Mutations in an antibody Fv designed against a DUF7668 domain

A glutamine projected from a helix at the binding site of the target, a DUF7668 domain-containing protein from Myxococcota, offering an amide that could both donate and accept hydrogen bonds. Small and charged residues shared its helix, and nearby strands presented hydrophobic and acidic side chains. Every structure and outcome described here reflects a computer prediction of the interface, and none was measured in a laboratory.

Target sequence: MDVKLMGQVRRLIEDLAAGRYAAIAADGRAGRLTEAELRTAVEQYGRTLVPMPSDGERLVAIHEQTSQPDAVTLDVPLWTREEGRSDLTLSVTAIKQGEAYTVEVDDLHVL

Starting Fv: VH: QVQLVQSGAELKKPGASVKLSCKASGYTFTGDVISWVKQATGQGLEWIGEIYPSSGETYYNEKFKGRATLTADKSTSTAYMELRSLRSEDSAVYFCARLIILSHYYIWGTGTTVTVSS VL: DIQMTQSPSSLSASVGDRVTITCKASDHLHRRLAWYQQKPGQAPRLLISGASRLQTGVPSRFSGSGTGKDYTLTISSLQPEDFATYYCQQLQGKQKTFGGGTKVEIK

Co-folded model of the target and the binder:
Amino acid sequence: MDVKLMGQVRRLIEDLAAGRYAAIAADGRAGRLTEAELRTAVEQYGRTLVPMPSDGERLVAIHEQTSQPDAVTLDVPLWTREEGRSDLTLSVTAIKQGEAYTVEVDDLHVL
Amino acid sequence: QVQLVQSGAELKKPGASVKLSCKASGYTFTGDVISWVKQATGQGLEWIGEIYPSSGETYYNEKFKGRATLTADKSTSTAYMELRSLRSEDSAVYFCARLIILSHYYIWGTGTTVTVSS
Amino acid sequence: DIQMTQSPSSLSASVGDRVTITCKASDHLHRRLAWYQQKPGQAPRLLISGASRLQTGVPSRFSGSGTGKDYTLTISSLQPEDFATYYCQQLQGKQKTFGGGTKVEIK
């Protein structure tokens, strides 16, 4: 797993856990969702998000997009105080631009 | 358990306004998105708009912008739609619905029939 | 805004028939699509979410499939209680638009 990519994913999760939805939307990481949609999705779930544990990276699923060679899609299991590993899943598109990654939320969902 | 109970039928004249209510029960209203949908007799479903009760933020279909106003009262767990300057083509059943963001579907309210006639 | 084209607009079928209803979107939905059944005088009832996830309590003769822009609802063996109007809804875009509906009538 690319350390810089995982750093961006962890930062996004930390912002979600801290309720910093406005910051996520303002810097373009909300993707197709608005600040209101991000907030409401987390609130509808009704659990307390926590940061990904140190070994949680093993559970991240990465999918390459054949139509966009510099982009990958990630399915990231989230963690809550009440559940530990949660059914709540964060879907993210990451695009590599030089040595940096930009990340955008595609969805918050349960299966 | 989750229920959206809508106000009773309305009979209105052209040019009047109507304010429809949608009372939520069985969940936390403030963590919700309430959508409104029109269905004219024998016709399909037409999306009107949505409101986020926690912030009061609203989004509208352009066809209804300027005539429809969505509001919410968190203290009574009730969402409202006011439709102004009524015309005969506004005769329809109006549904409210809860958007289940995490699973991508609507839970539908009971519907309110509005009849606009001279 | 994402346009939804649903077909057919109506069909006549007999009990036991296999029924197929399609929705085509003007843009990719990434499977954020629901199917509803509606009987006269009632609110729509959820059948399928996420393109293929059967809602609890919905008979297994209902199934959904599709990806991208093209989605299908199938009733494998039509029953008397299935004569109704069916709608797809996309939940990818900001406006959560519906297909035009398919009325399934007894032959």
């Amino acid at each position: 797993m690319d350390v810089k990519l995982m750093g961006q994913v962890r930062r996004l999760i930390e912002d979600l856990a801290a309720g910093r939805y406005a910051a996520i939307a303002a810097d373009g990481r909300a993707g197709r969702l608005t600040e209101a949609e991000l907030r409401t999705a987390v609130e509808q779930y009704g659990r307390t998000l926590v940061p990904m544990p140190s070994d949680g990276e093993r559970l991240v699923a990465i999918h390459e997009q054949t139509s966009q060679p510099d982009a990958v899609t990630l399915d990231v299991p989230l963690w809550t105080r009440e559940e530990g590993r949660s059914d709540l899943t964060l879907s993210v598109t990451a695009i590599k631009q030089g040595e940096a990654y930009t990340v955008e939320v595609d969805d918050l969902h349960v299966l | 358990q989750v229920q959206l109970v809508q106000s009773g039928a309305e009979l209105k004249k052209p040019g009047a306004s109507v304010k429809l209510s949608c009372k939520a029960s069985g969940y936390t209203f403030t963590g919700d998105v309430i959508s409104w949908v029109k269905q004219a007799t024998g016709q399909g479903l037409e999306w009107i708009g949505e409101i986020y009760p926690s912030s009061g933020e609203t989004y509208y279909n352009e066809k209804f912008k300027g005539r429809a106003t969505l509001t919410a009262d968190k203290s009574t767990s009730t969402a409202y739609m006011e439709l102004r300057s009524l015309r005969s083509e506004d005769s329809a059943v109006y549904f409210c619905a809860r958007l289940i963001i995490l699973s991508h579907y609507y839970i539908w309210g009971t519907g309110t029939t509005v009849t606009v006639s001279s | 805004d994402i346009q939804m084209t649903q077909s057919p607009s109506s069909l006549s079928a007999s009990v036991g028939d296999r029924v197929t209803i399609t929705c085509k979107a003007s843009d990719h939905l990434h499977r954020r699509l629901a199917w509803y059944q509606q009987k006269p005088g009632q609110a729509p009832r959820l059948l399928i979410s996420g393109a293929s996830r059967l809602q609890t309590g919905v008979p297994s003769r209902f199934s959904g499939s599709g990806t991208g822009k093209d989605y299908t609802l199938t009733i494998s063996s039509l029953q008397p209680e299935d004569f109704a109007t069916y709608y797809c809804q996309q939940l990818q875009g900001k406006q959560k638009t519906f297909g035009g509906g398919t009325k399934v009538e007894i032959k």

Antibody residues carry the prefix H: for the heavy chain or L: for the light chain, and target residues have no prefix. Numbering is sequential along each chain and follows no antibody scheme. Each round was made from, and compared with, the best design so far, called the reference.

In the starting model, the backbone of H:Leu99 and H:Ile101 in CDR-H3 hydrogen bonded to that glutamine, Gln44. H:Leu102 lay between helix and strands, while H:Val33 and H:Tyr52 rested against the helix. The light chain supplied salt bridges, from L:Arg32 to Asp107 and from L:Lys94 and L:Lys96 to Glu37.

Round 1 combined H:Gly31 to Lys, H:Ser54 to Arg and L:Gln92 to Glu, and the modelled interface improved. The original glycine in CDR-H1 and serine in CDR-H2 had only grazed the helix. H:Lys31 now lay against Glu43 and bonded through its backbone to Gln44, while H:Arg54 formed a salt bridge with Glu43 despite leaning on the positively charged Arg39. In CDR-L3, L:Glu92 kept a backbone hydrogen bond to the target's Arg32 and added a salt bridge. Better charge matching may have helped, although no single mutation could be credited. All three were carried forward.

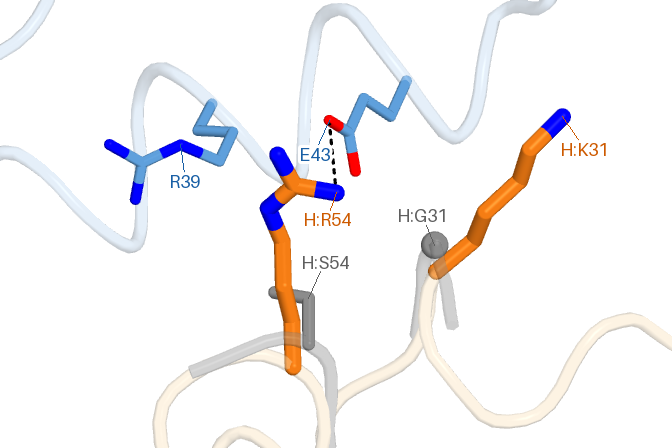
H:Gly31 to Lys and H:Ser54 to Arg near Arg39 and Glu43, with old side chains in gray, new ones in orange and target residues in blue. Each close-up shows one of several predicted models, with close polar atoms joined by dashes; the discussion ignores those that don't recur across predictions.

Round 2 introduced H:Leu102 to Lys, H:Ser103 to Ile and L:Arg32 to Tyr, and the variant scored far below the reference. H:Leu102 had nestled among Ala41, Tyr45, Leu88, Leu108, His109 and Val110, pairing its backbone with that of Val110, which H:Ser103 only brushed. The variant could not be placed reliably, so its contacts were unknown. Putting a charge into largely hydrophobic surroundings and removing the CDR-L1 salt bridge to Asp107 were both plausible costs.

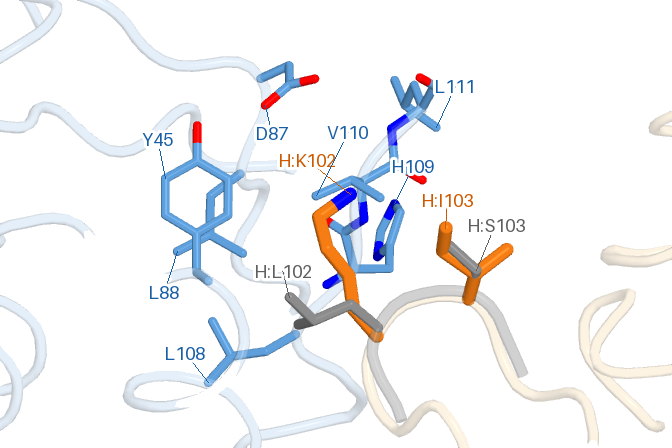
H:Leu102 to Lys and H:Ser103 to Ile, laid onto the earlier design's pose beside Tyr45, Leu88, Leu108 and Val110.

In round 3, H:Tyr52 to Ile gave a design expected to be a much weaker binder. The tyrosine in CDR-H2 had covered Ala36, Glu37 and Thr40, whereas isoleucine reached only Ala36. A short, branched side chain apparently could not span this face of the helix as a flat ring did.

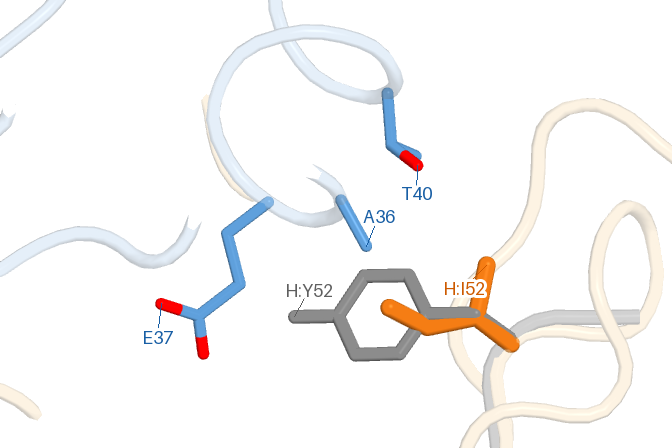
H:Tyr52 to Ile beside Ala36, Glu37 and Thr40.

In round 4, H:Tyr52 to Phe gave a design expected to be a stronger binder. Phenylalanine met the same target residues as tyrosine, so the contacts alone did not explain the gain. Perhaps the ring did the useful work, while the hydroxyl was costly to withdraw from water. H:Phe52 became part of the reference.

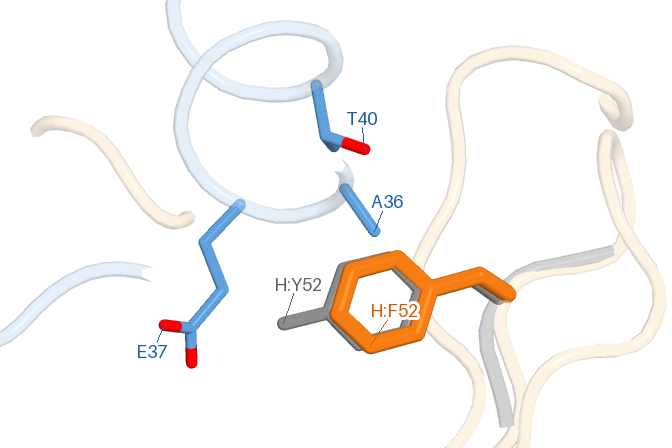
H:Tyr52 to Phe beside Ala36, Glu37 and Thr40.

Round 5 brought together H:Phe52 to Arg, H:Leu99 to Gly and H:Ile101 to Leu, and the modelled interface deteriorated sharply. In the reference, H:Ile101 had fitted against Glu37, Thr40, Ala41 and Gln44, and its backbone and that of H:Leu99 had bonded to Gln44. No dependable arrangement emerged for the variant. Loss of the ring, a loop loosened by glycine or altered branching at H:101 could each have contributed.

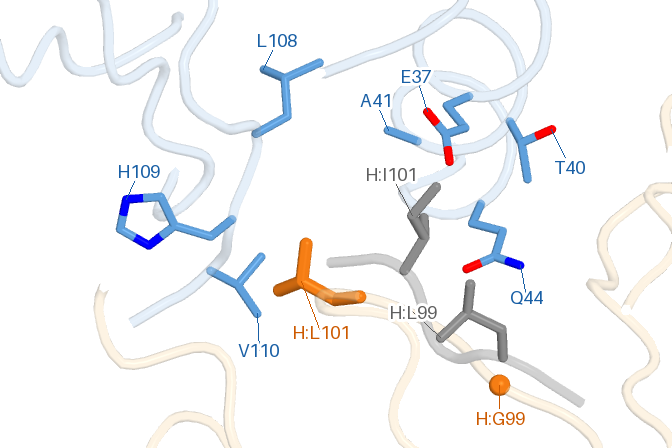
H:Ile101 to Leu and H:Leu99 to Gly, laid onto the earlier design's pose near Glu37, Thr40, Ala41 and Gln44.

H:Ile101 to Phe, in round 6, scored below the reference. The backbone bond to Gln44 survived, as did contact with Glu37 and Ala41, and the ring reached Leu33. However, the residue no longer fitted against Thr40 or Gln44, and H:Phe52 also lost touch with Thr40. The larger side chain may have disturbed how both loops sat on the helix.

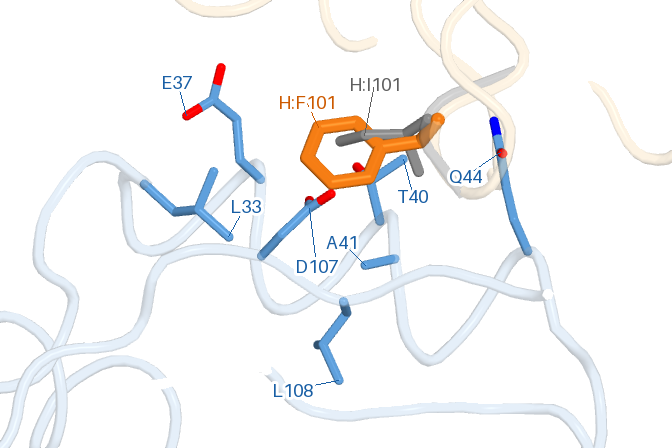
H:Ile101 to Phe among Leu33, Glu37, Thr40, Ala41 and Gln44.

With H:Val33 to Ala in round 7, the design was expected to be a weaker binder. Valine in CDR-H1 had rested on Thr40, which alanine scarcely reached. Hydrogen bonds to Gln44 were gained by H:Asp32 and the H:Leu102 backbone and lost by H:Lys31, and H:Leu102 parted from Leu88. The new bonds seemingly did not make up for the looser packing.

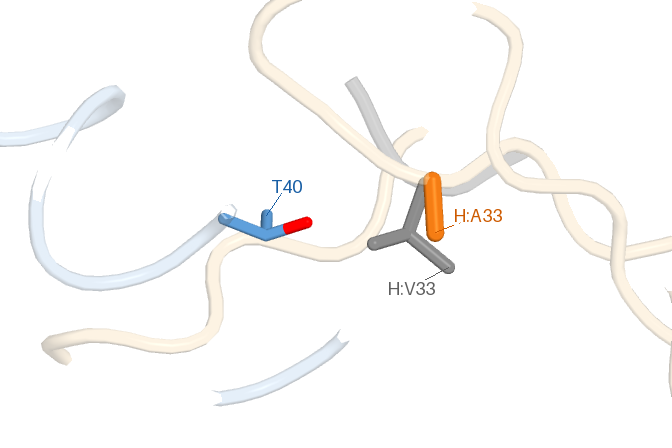
H:Val33 to Ala next to Thr40.

Round 8 tested H:Ile100 to Leu, H:Leu102 to Met and L:Arg53 to Gln, which together scored far below the reference. Either residue at H:100 made only glancing contact with Gln44. H:Met102 lost leucine's contacts with Leu88 and Val110, including the backbone pairing, and in CDR-L2 the glutamine gave up arginine's hydrogen bond to the Leu111 backbone. New contacts from H:Asp32 to Gln44 and from L:Lys94 to Thr34 did not compensate. A poorer hold on the target's terminal strand was a possible cause, but the mutations' effects could not be separated.

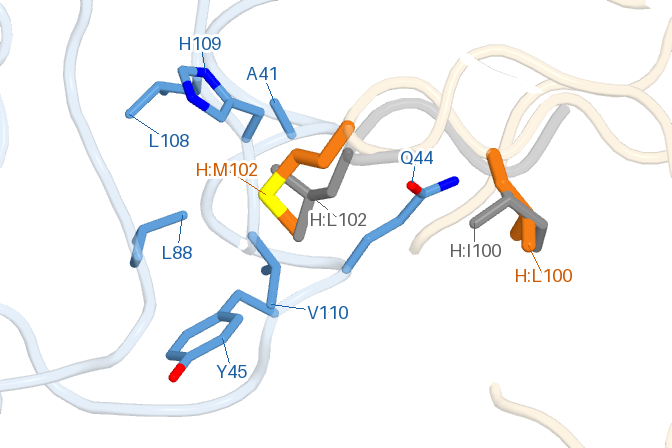
H:Leu102 to Met and H:Ile100 to Leu, with Gln44, Tyr45, Leu88 and Val110.

After H:Lys31 to His, H:Phe52 to Thr and H:Leu99 to Tyr in round 9, the modelled interface deteriorated greatly. Histidine kept lysine's contacts and added a hydrogen bond to the Glu43 backbone, H:Tyr99 reached Glu37, and H:Glu57 met Ala36. H:Thr52, however, touched only Ala36, like the isoleucine of round 3. That parallel made the missing ring the likeliest explanation, without excluding the other mutations.

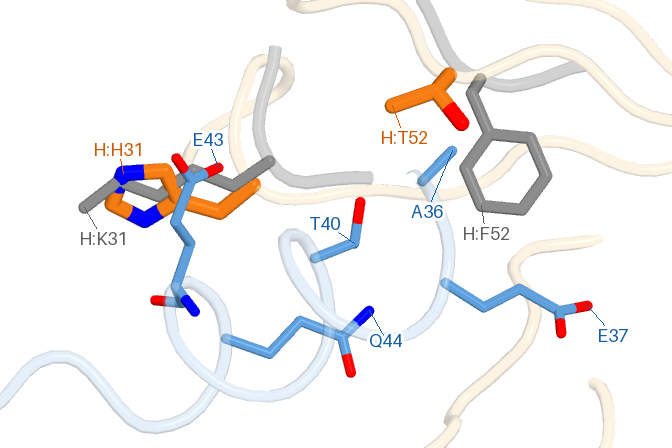
H:Lys31 to His and H:Phe52 to Thr along Ala36, Glu37, Thr40, Glu43 and Gln44.

Round 10 changed H:His104 to Arg, and the result was expected to be a much weaker binder. This CDR-H3 histidine had lain against Asp107 and hydrogen bonded to it. Arginine made a salt bridge instead, and H:Asp32 gained a bond to Gln44. Yet the backbone pairing of H:Leu102 with Val110 disappeared, along with the close fit of H:Val33 to Thr40 and of L:Arg32 to the target's Arg32. Accommodating the longer side chain probably cost more than the charge pair returned.

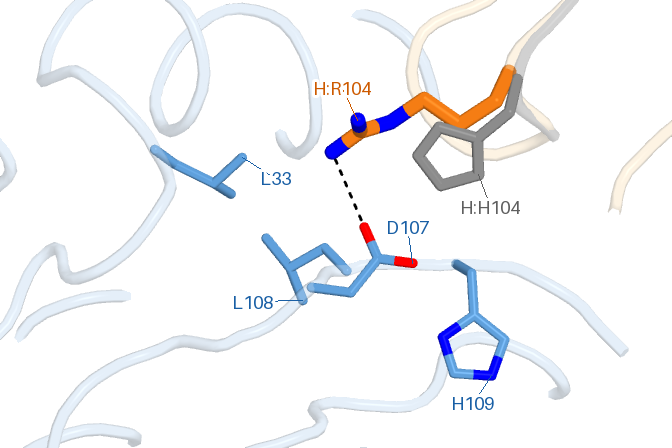
H:His104 to Arg near Leu33, Asp107, Leu108 and His109.

Round 11 made the mutations H:Phe52 to Tyr, H:Arg54 to Ser and L:Glu92 to Gln, and the design scored far below the reference. All three restored starting residues. Tyrosine covered the same patch as phenylalanine, but the salt bridges to Glu43 and the target's Arg32 vanished, as did a bond from the L:Leu91 backbone to that arginine. Round 4 suggested that tyrosine explained part of the decline, while this round could not apportion any effect between the bridges.

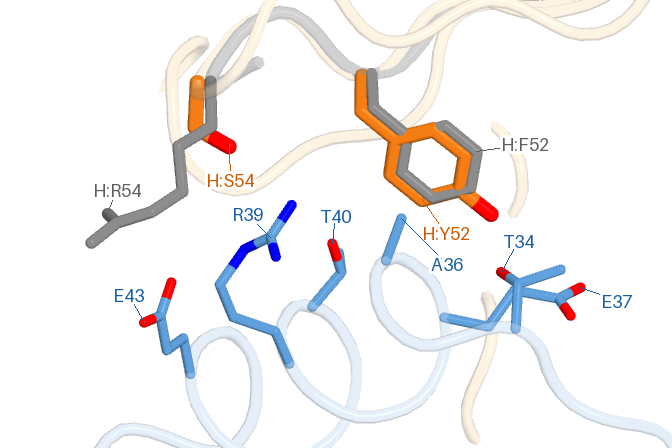
H:Phe52 to Tyr and H:Arg54 to Ser, with Ala36, Glu37, Arg39, Thr40 and Glu43.

When round 12 changed H:Leu102 to Tyr, the modelled interface improved. Tyrosine retained contact with Gln44, Tyr45 and Val110 and kept the backbone pairing, but gave up Ala41, Leu88, Leu108 and His109. H:Asp32 replaced H:Lys31 as a hydrogen bond partner of Gln44. The narrower set of contacts did not readily explain the gain, though a rigid ring beside Tyr45 may have suited the surface. H:Tyr102 was carried forward.

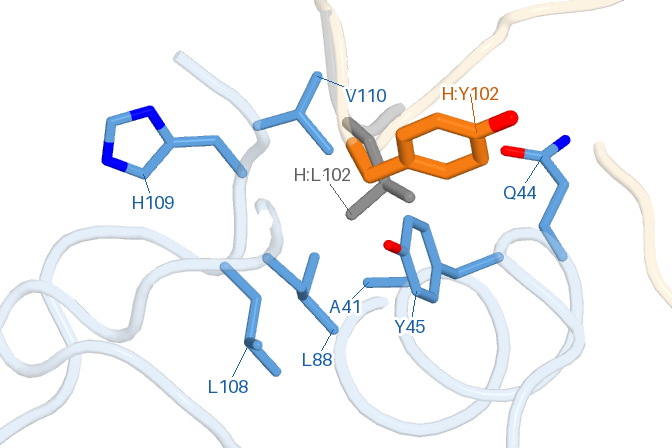
H:Leu102 to Tyr among Gln44, Tyr45, Leu88, Leu108 and Val110.

H:Tyr102 to Met followed in round 13 and scored far below the reference. Methionine recovered most of leucine's former contacts and preserved the backbone pairing. Elsewhere, L:Lys96 gained a salt bridge to Glu37, and H:His104 no longer lay snugly against Asp107. These shifts did not account for so large a drop. One possibility was that a flexible, unbranched chain steadied the loop less well than leucine or tyrosine.

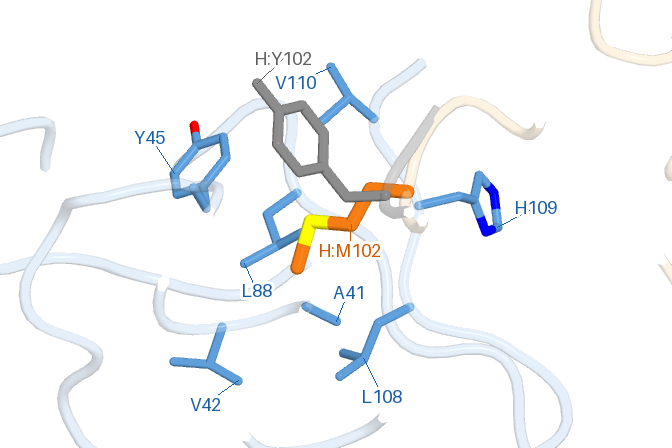
H:Tyr102 to Met among Ala41, Tyr45, Leu88, Leu108, His109 and Val110.

In round 14, L:Arg53 to Met left the modelled interface about as good as before. Arginine only skimmed Val110 and Leu111 in this reference, whereas methionine settled against Leu111. A hydrophobic contact at the very end of the target chain appeared to add little, and arginine was retained.

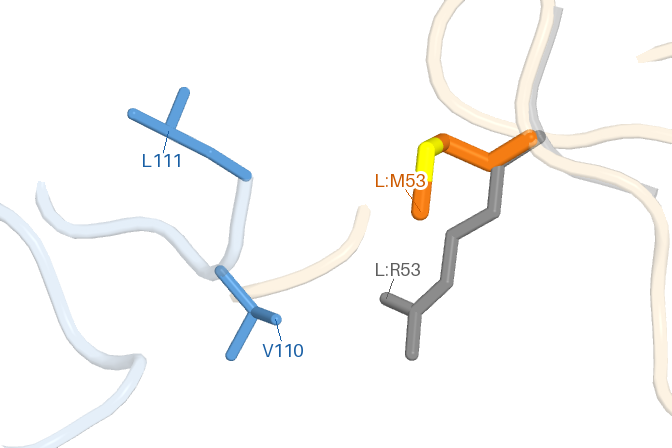
L:Arg53 to Met beside Val110 and Leu111.

H:Arg54 to Lys, in round 15, scored roughly level with the reference. Lysine reproduced both the salt bridge with Glu43 and the close approach to Arg39. The two basic side chains seemed interchangeable here, and the reference stayed as it was.

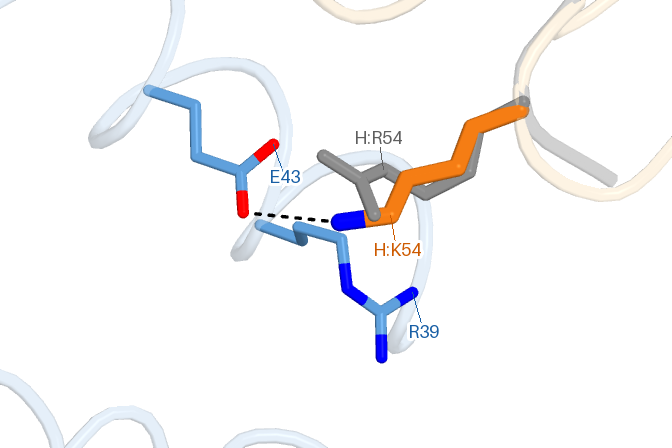
H:Arg54 to Lys beside Arg39 and Glu43.

Round 16 changed H:Arg54 to Ser, giving a design expected to bind about as well as the reference. Serine lost the Glu43 bridge and hardly reached Arg39, so attraction to one and repulsion from the other may have roughly cancelled for the basic residues. By inference, the decline in round 11 owed more to H:52 and L:92, although the background differed and L:92 was never changed alone. H:Arg54 was kept.

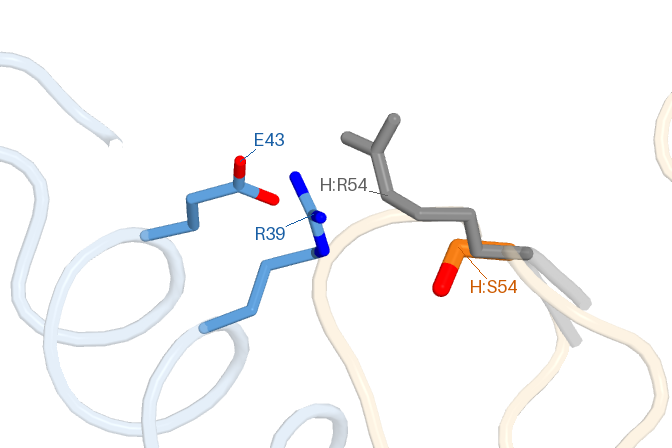
H:Arg54 to Ser beside Arg39 and Glu43.

The best design overall came from round 12 and carried H:Gly31 to Lys, H:Tyr52 to Phe, H:Ser54 to Arg, H:Leu102 to Tyr and L:Gln92 to Glu. It scored far above the starting Fv, and its interface was predicted with confidence.

Final Fv: VH: QVQLVQSGAELKKPGASVKLSCKASGYTFTKDVISWVKQATGQGLEWIGEIFPRSGETYYNEKFKGRATLTADKSTSTAYMELRSLRSEDSAVYFCARLIIYSHYYIWGTGTTVTVSS VL: DIQMTQSPSSLSASVGDRVTITCKASDHLHRRLAWYQQKPGQAPRLLISGASRLQTGVPSRFSGSGTGKDYTLTISSLQPEDFATYYCQQLEGKQKTFGGGTKVEIK

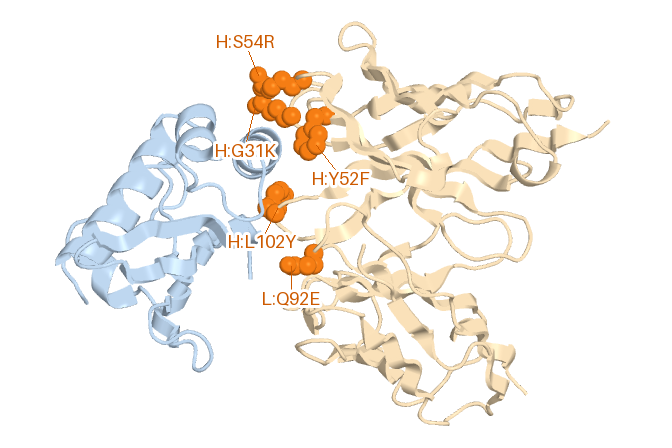
The whole final complex, with the target in pale blue, the binder in pale orange and side chains that differ from the start as orange spheres.

The predictions favored a binder that fitted the helix closely while pairing with the strand at Val110. On the helix, they preferred phenylalanine at H:52, valine over alanine at H:33 and isoleucine over phenylalanine at H:101, with the CDR-H3 backbone bonded to Gln44. Toward the strand, they preferred tyrosine at H:102, followed by leucine, and histidine at H:104 against Asp107. The best model also paired L:Arg32 with Asp107, L:Glu92 with the target's Arg32 and L:Lys94 with Glu37, although none of these was tested alone, nor was H:Lys31. H:54 and L:53 tolerated the replacements tried. The predictions argued against short, branched residues at H:52, long flexible ones at H:102 and arginine at H:104, and they generally rewarded a suitable shape more reliably than an added contact or salt bridge.